# Shaping a minibinder against an ArsR family regulator

A phenylalanine offers its aromatic ring at the surface of the target, an ArsR family transcriptional regulator from Actinomycetes. It shares the binding site with small alanines and serines and with positively charged lysines and arginines. All structures and binding effects described here are computed predictions, and none comes from an experiment.

Target sequence: MTASADALIDDRTDAVFQALADRTRRDIVRRVAVEGLSVSELASSYDMSFAAVQKHVAVLERAGLVTKERVGRSQVTHADVGAIRTVRDLLGELEVQWRGRVERIDALLAEDA

Starting minibinder, 66 residues long: SKQEDRDLYYHLASEVINAIDEGASREQALALAAMLTSEIPDKDLGRSIYKGIEPVVDEFIALQNQ

That ring is target Phe50, and binder Tyr10, Ala13 and Ile17 from helix 1 gather around it, along with Val56 from helix 3. Every change below is made in the binder. Each mutant is built from and compared with the reference, meaning the best design so far, which at first is the starting sequence.

## The contact faces of helices 1 and 3

What happens with tryptophan in place of Leu63? Computed binding goes down. Near the end of helix 3, the leucine rests against target Ala51, Ala52 and Lys55. The mutant has no reliable bound arrangement, so its contacts are unknown, but the broad indole may fit this patch less neatly.

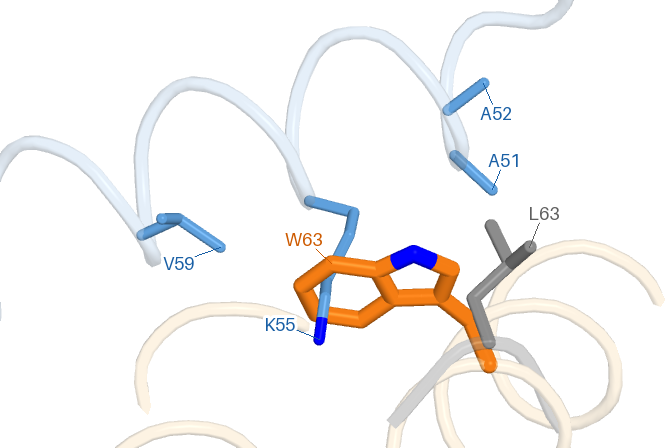
Tryptophan (orange) in place of Leu63 (gray), overlaid on the reference pose, with target Ala51, Ala52, Lys55 and Val59 in blue. Here and below, any dashes link polar atoms that lie close in one sampled model; a bond that most other predictions lack is treated as absent in the text.

How does phenylalanine in place of His11 fare, over on helix 1? It is predicted to be advantageous, and this mutant becomes the reference. The histidine hydrogen-bonds to target Arg70 and the backbone of Arg73, whereas the phenylalanine lies against Arg70, Arg73 and Ser74. Arginine has a hydrocarbon stem and a flat charged head, both good partners for an aromatic ring, so the packing plausibly outweighs the lost hydrogen bonds.

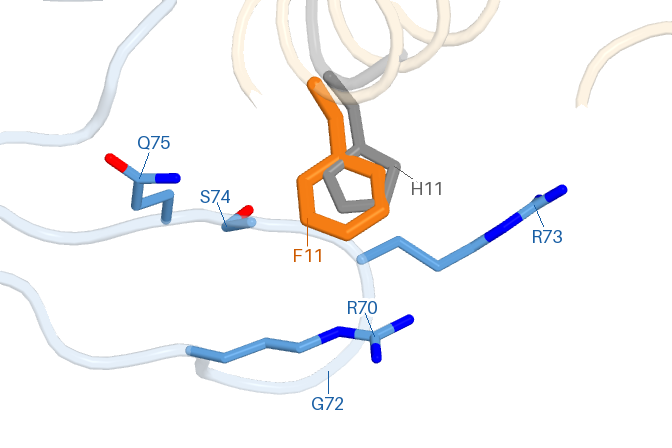
Phenylalanine in place of His11, beside target Arg70, Gly72, Arg73, Ser74 and Gln75.

## Around target Ser40 and Ser49

What does serine in place of Asp7 do? It lowers computed binding. The aspartate, early in helix 1, hydrogen-bonds to target Ser40. Serine can form such bonds too, but it is shorter and uncharged and may reach that partner poorly. The mutant's placement is too uncertain to confirm this.

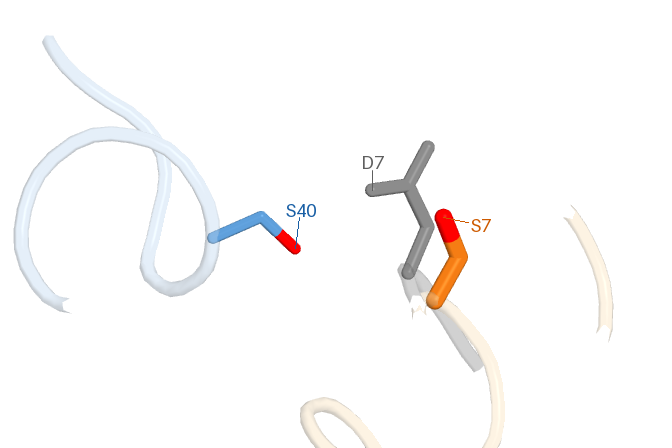
Serine in place of Asp7, near target Ser40.

And tyrosine in place of Asp7, together with isoleucine in place of Glu59? Computed binding goes down sharply. In the reference, Asp7 bonds to target Ser40, while Glu59 on helix 3 hydrogen-bonds to target Ser49 and touches Ala51. Both carboxylates disappear at once and no dependable complex emerges, so this mutant cannot tell us which loss matters more.

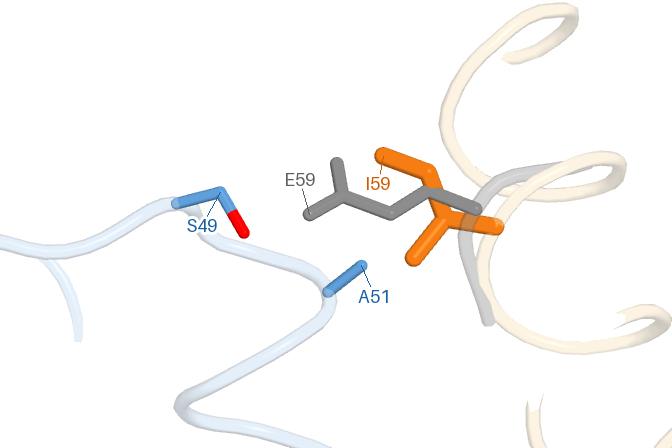
Isoleucine in place of Glu59, overlaid on the reference pose beside target Ser49 and Ala51.

How does the helix take proline in place of Asp7? The change is predicted to be very damaging, and the binder's position becomes uncertain. Proline's side chain cannot hydrogen-bond to target Ser40. It also lacks the backbone amide hydrogen that a helix relies on, so it may distort helix 1 as well.

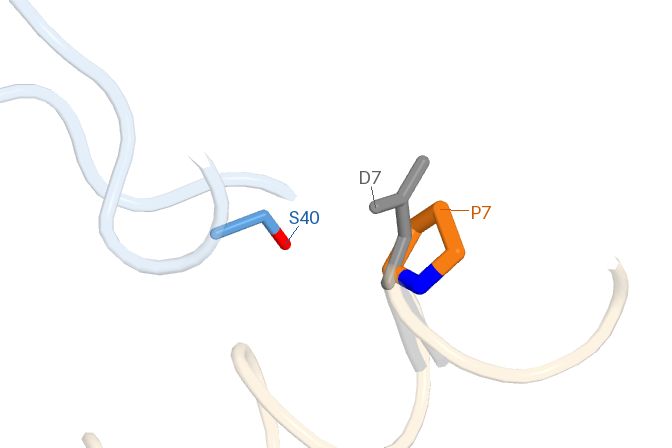
Proline in place of Asp7, superimposed on the reference pose with target Ser40.

What if a charge is reversed, with lysine in place of Glu59? Computed binding falls steeply. Glutamate can accept a hydrogen bond from target Ser49, while a charged lysine can only donate, and it brings positive charge to a site already rich in it. Either could contribute, though the lysine's own contacts are unresolved.

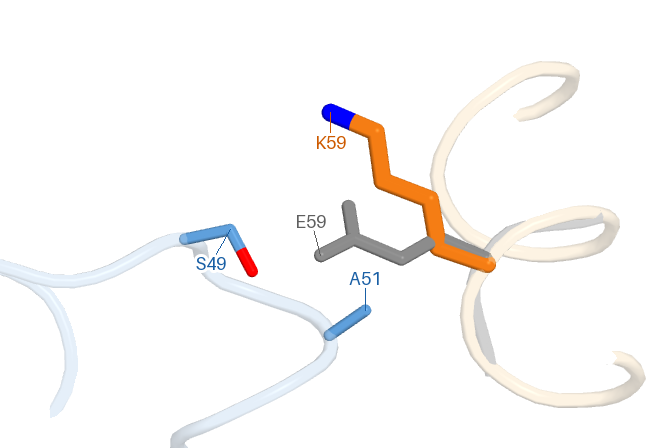
Lysine in place of Glu59, laid onto the reference pose near target Ser49 and Ala51.

What about a neutral side chain, methionine in place of Glu59? This is also predicted to be highly damaging, with no trustworthy bound position. Methionine has a similar reach and could in principle cover target Ala51, but it is a poor partner for Ser49. Charge repulsion therefore cannot be the whole story at this position, and the missing carboxylate is the likelier common cause.

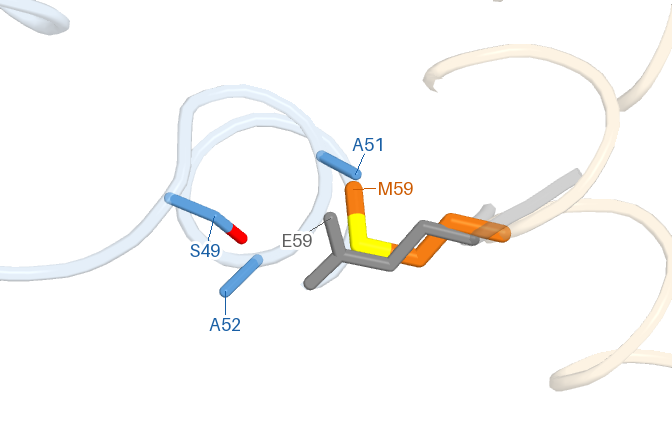
Methionine in place of Glu59, overlaid on the reference pose with target Ser49, Ala51 and Ala52.

## Along the target's helices

What comes of glutamine in place of Arg6 plus isoleucine in place of Tyr10? Computed binding goes down. Binder Arg6 only grazes target Ser40, whereas Tyr10 spreads over target Val39, Ser40, Ala43 and Phe50. Losing the ring is the more obvious suspect, but the changes arrive together and the new contacts cannot be assigned.

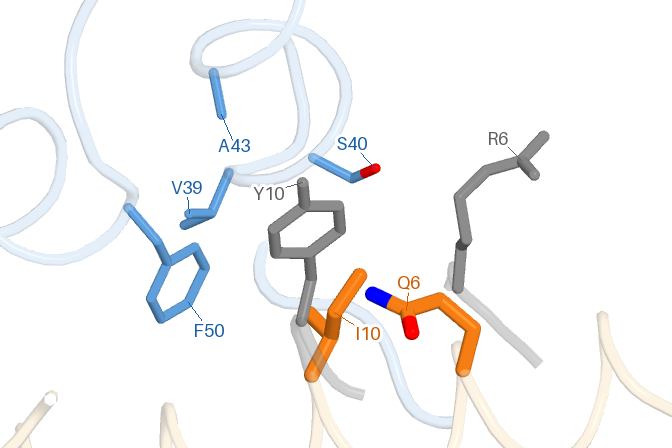
Isoleucine in place of Tyr10 and glutamine in place of Arg6, with target Val39, Ser40, Ala43 and Phe50.

How does arginine in place of Leu63 compare with the reference? Computed binding drops a long way. The leucine sits against target Ala51, Ala52 and Lys55, and in this reference its backbone also hydrogen-bonds to that lysine. The mutant cannot be placed reliably, but a positive charge seems ill suited to alanine methyl groups and a neighbouring lysine.

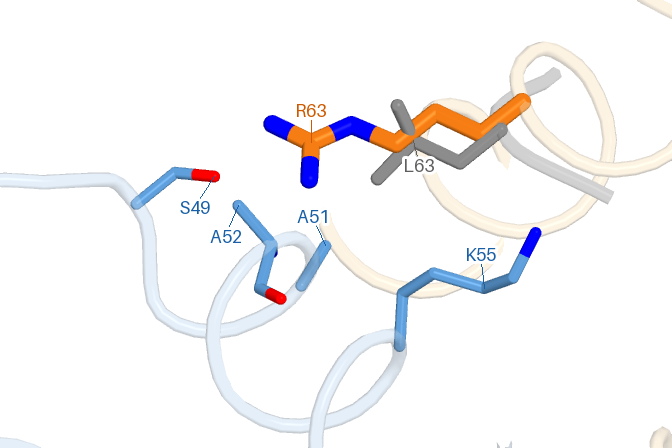
Arginine in place of Leu63, superimposed on the reference pose near target Ser49, Ala51, Ala52 and Lys55.

What is the effect of alanine in place of Asp7? It is predicted to be severely damaging and leaves the complex ill defined. Alanine is small and favors helices, so neither crowding nor a bent backbone is a likely explanation. That points to the loss of the polar group that meets target Ser40.

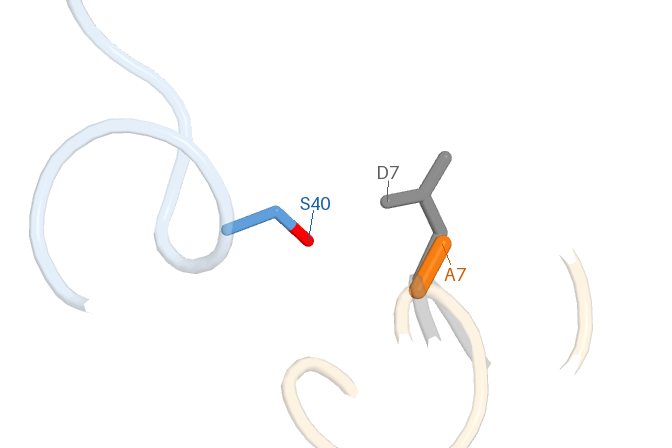
Alanine in place of Asp7, laid onto the reference pose beside target Ser40.

Where does histidine in place of Asn18, combined with glutamine in place of Phe60, lead? Computed binding goes far down. In the reference, Asn18 hydrogen-bonds to Lys68 on a target strand, and Phe60 leans on target Gln54 and Lys55. Histidine may alter the bond's geometry and glutamine offers less nonpolar surface, but with paired changes and an uncertain structure, neither can be singled out.

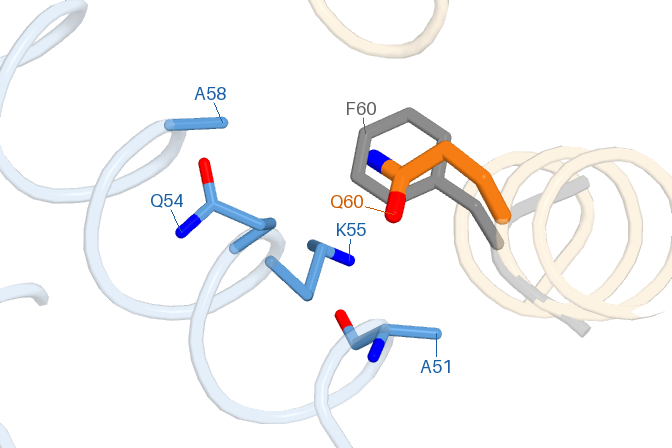
Glutamine in place of Phe60, overlaid on the reference pose with target Ala51, Gln54, Lys55 and Ala58.

And leucine in place of Asp7? Computed binding again drops heavily, and no clear bound arrangement appears. Leucine branches much as aspartate does but cannot hydrogen-bond to target Ser40, which suggests that shape alone is insufficient. Fittingly, serine, which is small and still polar, is the least costly replacement tried here.

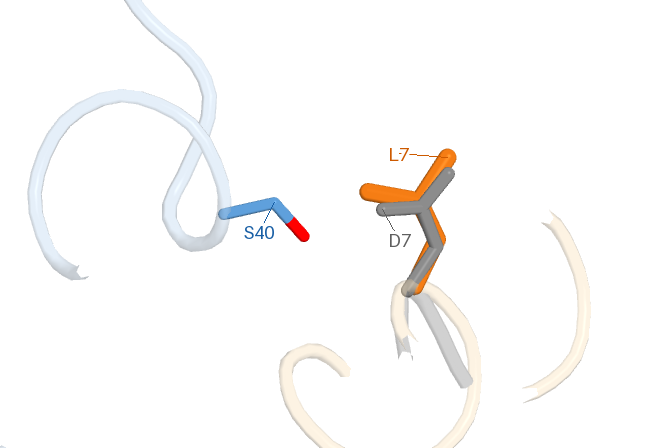
Leucine in place of Asp7, superimposed on the reference pose near target Ser40.

## Helix 1 and the target's strands

What follows from phenylalanine in place of Tyr10 along with aspartate in place of Asn18? Computed binding goes up, and both changes join Phe11 in the new reference. Binder Phe10 keeps the tyrosine's contacts with target Ser40, Ala43 and Phe50, though not with Val39. Where Asn18 makes a hydrogen bond to target Lys68, Asp18 forms a salt bridge, and it also hydrogen-bonds to target Gln75. The charge pairing is an appealing explanation, but neither change is tested alone, so the credit belongs to the pair.

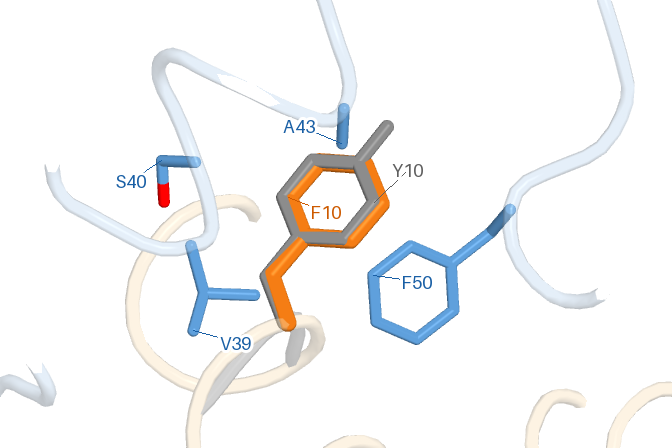
Phenylalanine in place of Tyr10, among target Val39, Ser40, Ala43 and Phe50.

What then of leucine in place of Asp18? The change is predicted to be strongly damaging. A hydrocarbon side chain can keep neither the salt bridge with target Lys68 nor the hydrogen bond to Gln75. Although the mutant's own contacts are unclear, the result suggests that this patch needs a polar partner.

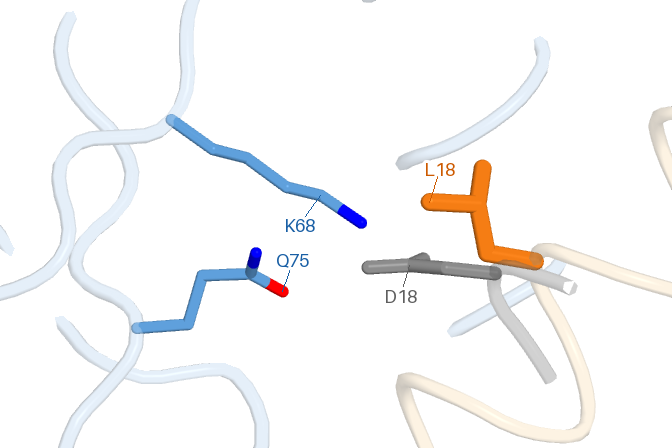
Leucine in place of Asp18, next to target Lys68 and Gln75.

## Helix 2 and the contact helices beside it

What does lysine in place of Met35, on helix 2, bring? Computed binding goes up by a large margin, and the reference now carries Lys35 too. Neither side chain makes lasting contact with the target, and elsewhere binder Val56 loses its contact with target Ala51, so the contacts do not explain the gain. Lysine might suit the binder's own surface or fold better, but that is conjecture.

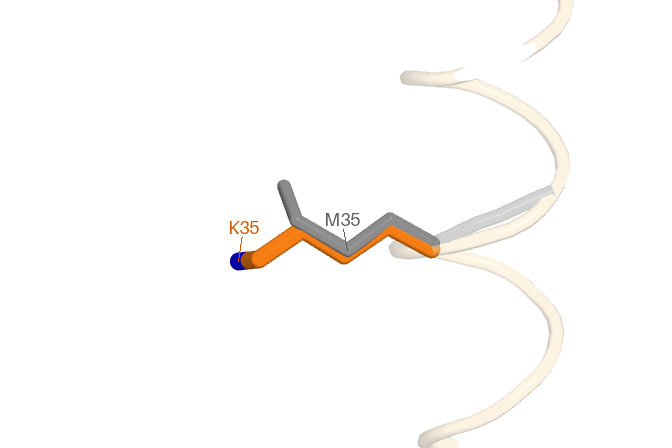
Lysine in place of Met35, with no target residue near enough to show.

How does phenylalanine in place of Leu63 turn out? It is predicted to be damaging. The ring meets target Ala51, Ala52 and Lys55 just as leucine does, and binder Val56 even regains target Ala51, so the contacts alone give no reason for the decline. Taken with the tryptophan mutant, it suggests that this patch accommodates a compact aliphatic group better than a rigid ring.

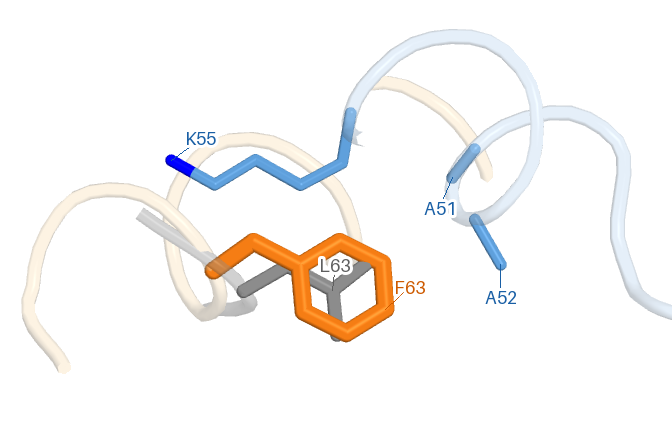
Phenylalanine in place of Leu63, beside target Ala51, Ala52 and Lys55.

What about tyrosine in place of Ala13 and another in place of Asp18? Computed binding plunges, and no credible complex is modelled. The small alanine tucks against target Phe50, where a large ring may not fit, while the other change removes the carboxylate that engages target Lys68 and Gln75. Either or both could be responsible.

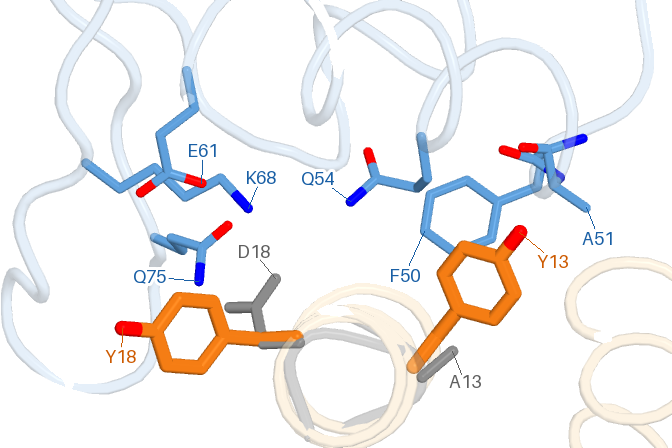
Tyrosines in place of Ala13 and Asp18, overlaid on the reference pose with target residues including Phe50, Gln54, Lys68 and Gln75.

What results from threonine in place of Phe10 with tyrosine in place of Glu15? The pair is predicted to be very damaging. In the reference, Phe10 covers target Ser40, Ala43 and Phe50, and Glu15 forms a salt bridge with target Arg70. Threonine is probably too small to match that coverage, and tyrosine lacks the negative charge. The new contacts are uncertain, and the two effects cannot be separated.

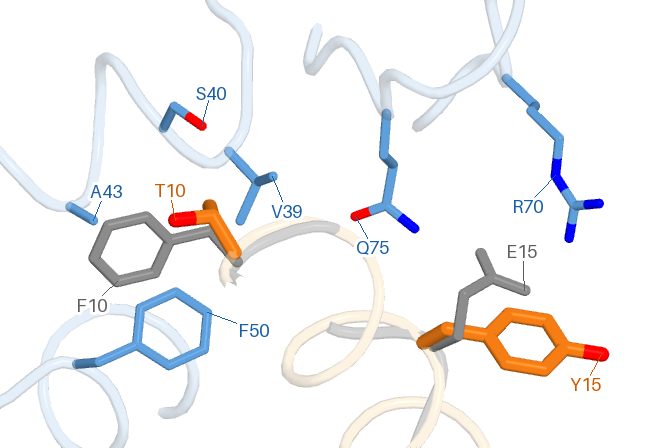
Threonine in place of Phe10 and tyrosine in place of Glu15, laid onto the reference pose with target residues including Ser40, Ala43, Phe50 and Arg70.

## The whole interface

The best design of the series carries phenylalanine in place of both Tyr10 and His11, aspartate in place of Asn18, and lysine in place of Met35. Its computed binding is far above that of the starting design, and its interface is predicted with confidence.

Its sequence: SKQEDRDLYFFLASEVIDAIDEGASREQALALAAKLTSEIPDKDLGRSIYKGIEPVVDEFIALQNQ

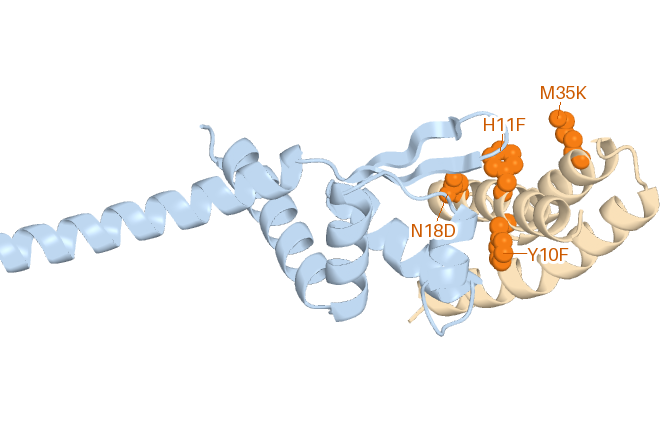
The whole final complex, with the target in pale blue, the binder in pale orange and side chains that differ from the start as orange spheres.

What, then, does this target want from a binder? The predictions favor a nonpolar cluster around target Phe50, built from an aromatic ring at binder position 10, a small Ala13, Ile17 and Val56. Beside it, binder Phe60 and Leu63 cover the target helix from Ala51 to Lys55, with leucine preferred over the aromatic and charged alternatives tried at position 63. At binder position 11, phenylalanine is favored over histidine, and in the best design it lies against target Arg73, Ser74 and Gln75.

Around this packing, the predictions favor carboxylates: binder Asp7 for target Ser40, Glu59 for Ser49, and Asp18 for Lys68 and Gln75. Binder Glu15 and Asp21 also pair with target Arg70 and Arg62, respectively, though neither is tested alone and Asp21 lies near the like charge of target Glu61. Away from the interface, lysine is favored over methionine at binder position 35.

The changes to avoid, by these predictions, are those that remove the carboxylate at binder position 7 or 59, put a large nonpolar group at 18, or bring a ring or a positive charge to 63. Replacing the rings at 10 and 60 with nonaromatic side chains, or enlarging Ala13, also looks risky, although that evidence comes only from paired changes.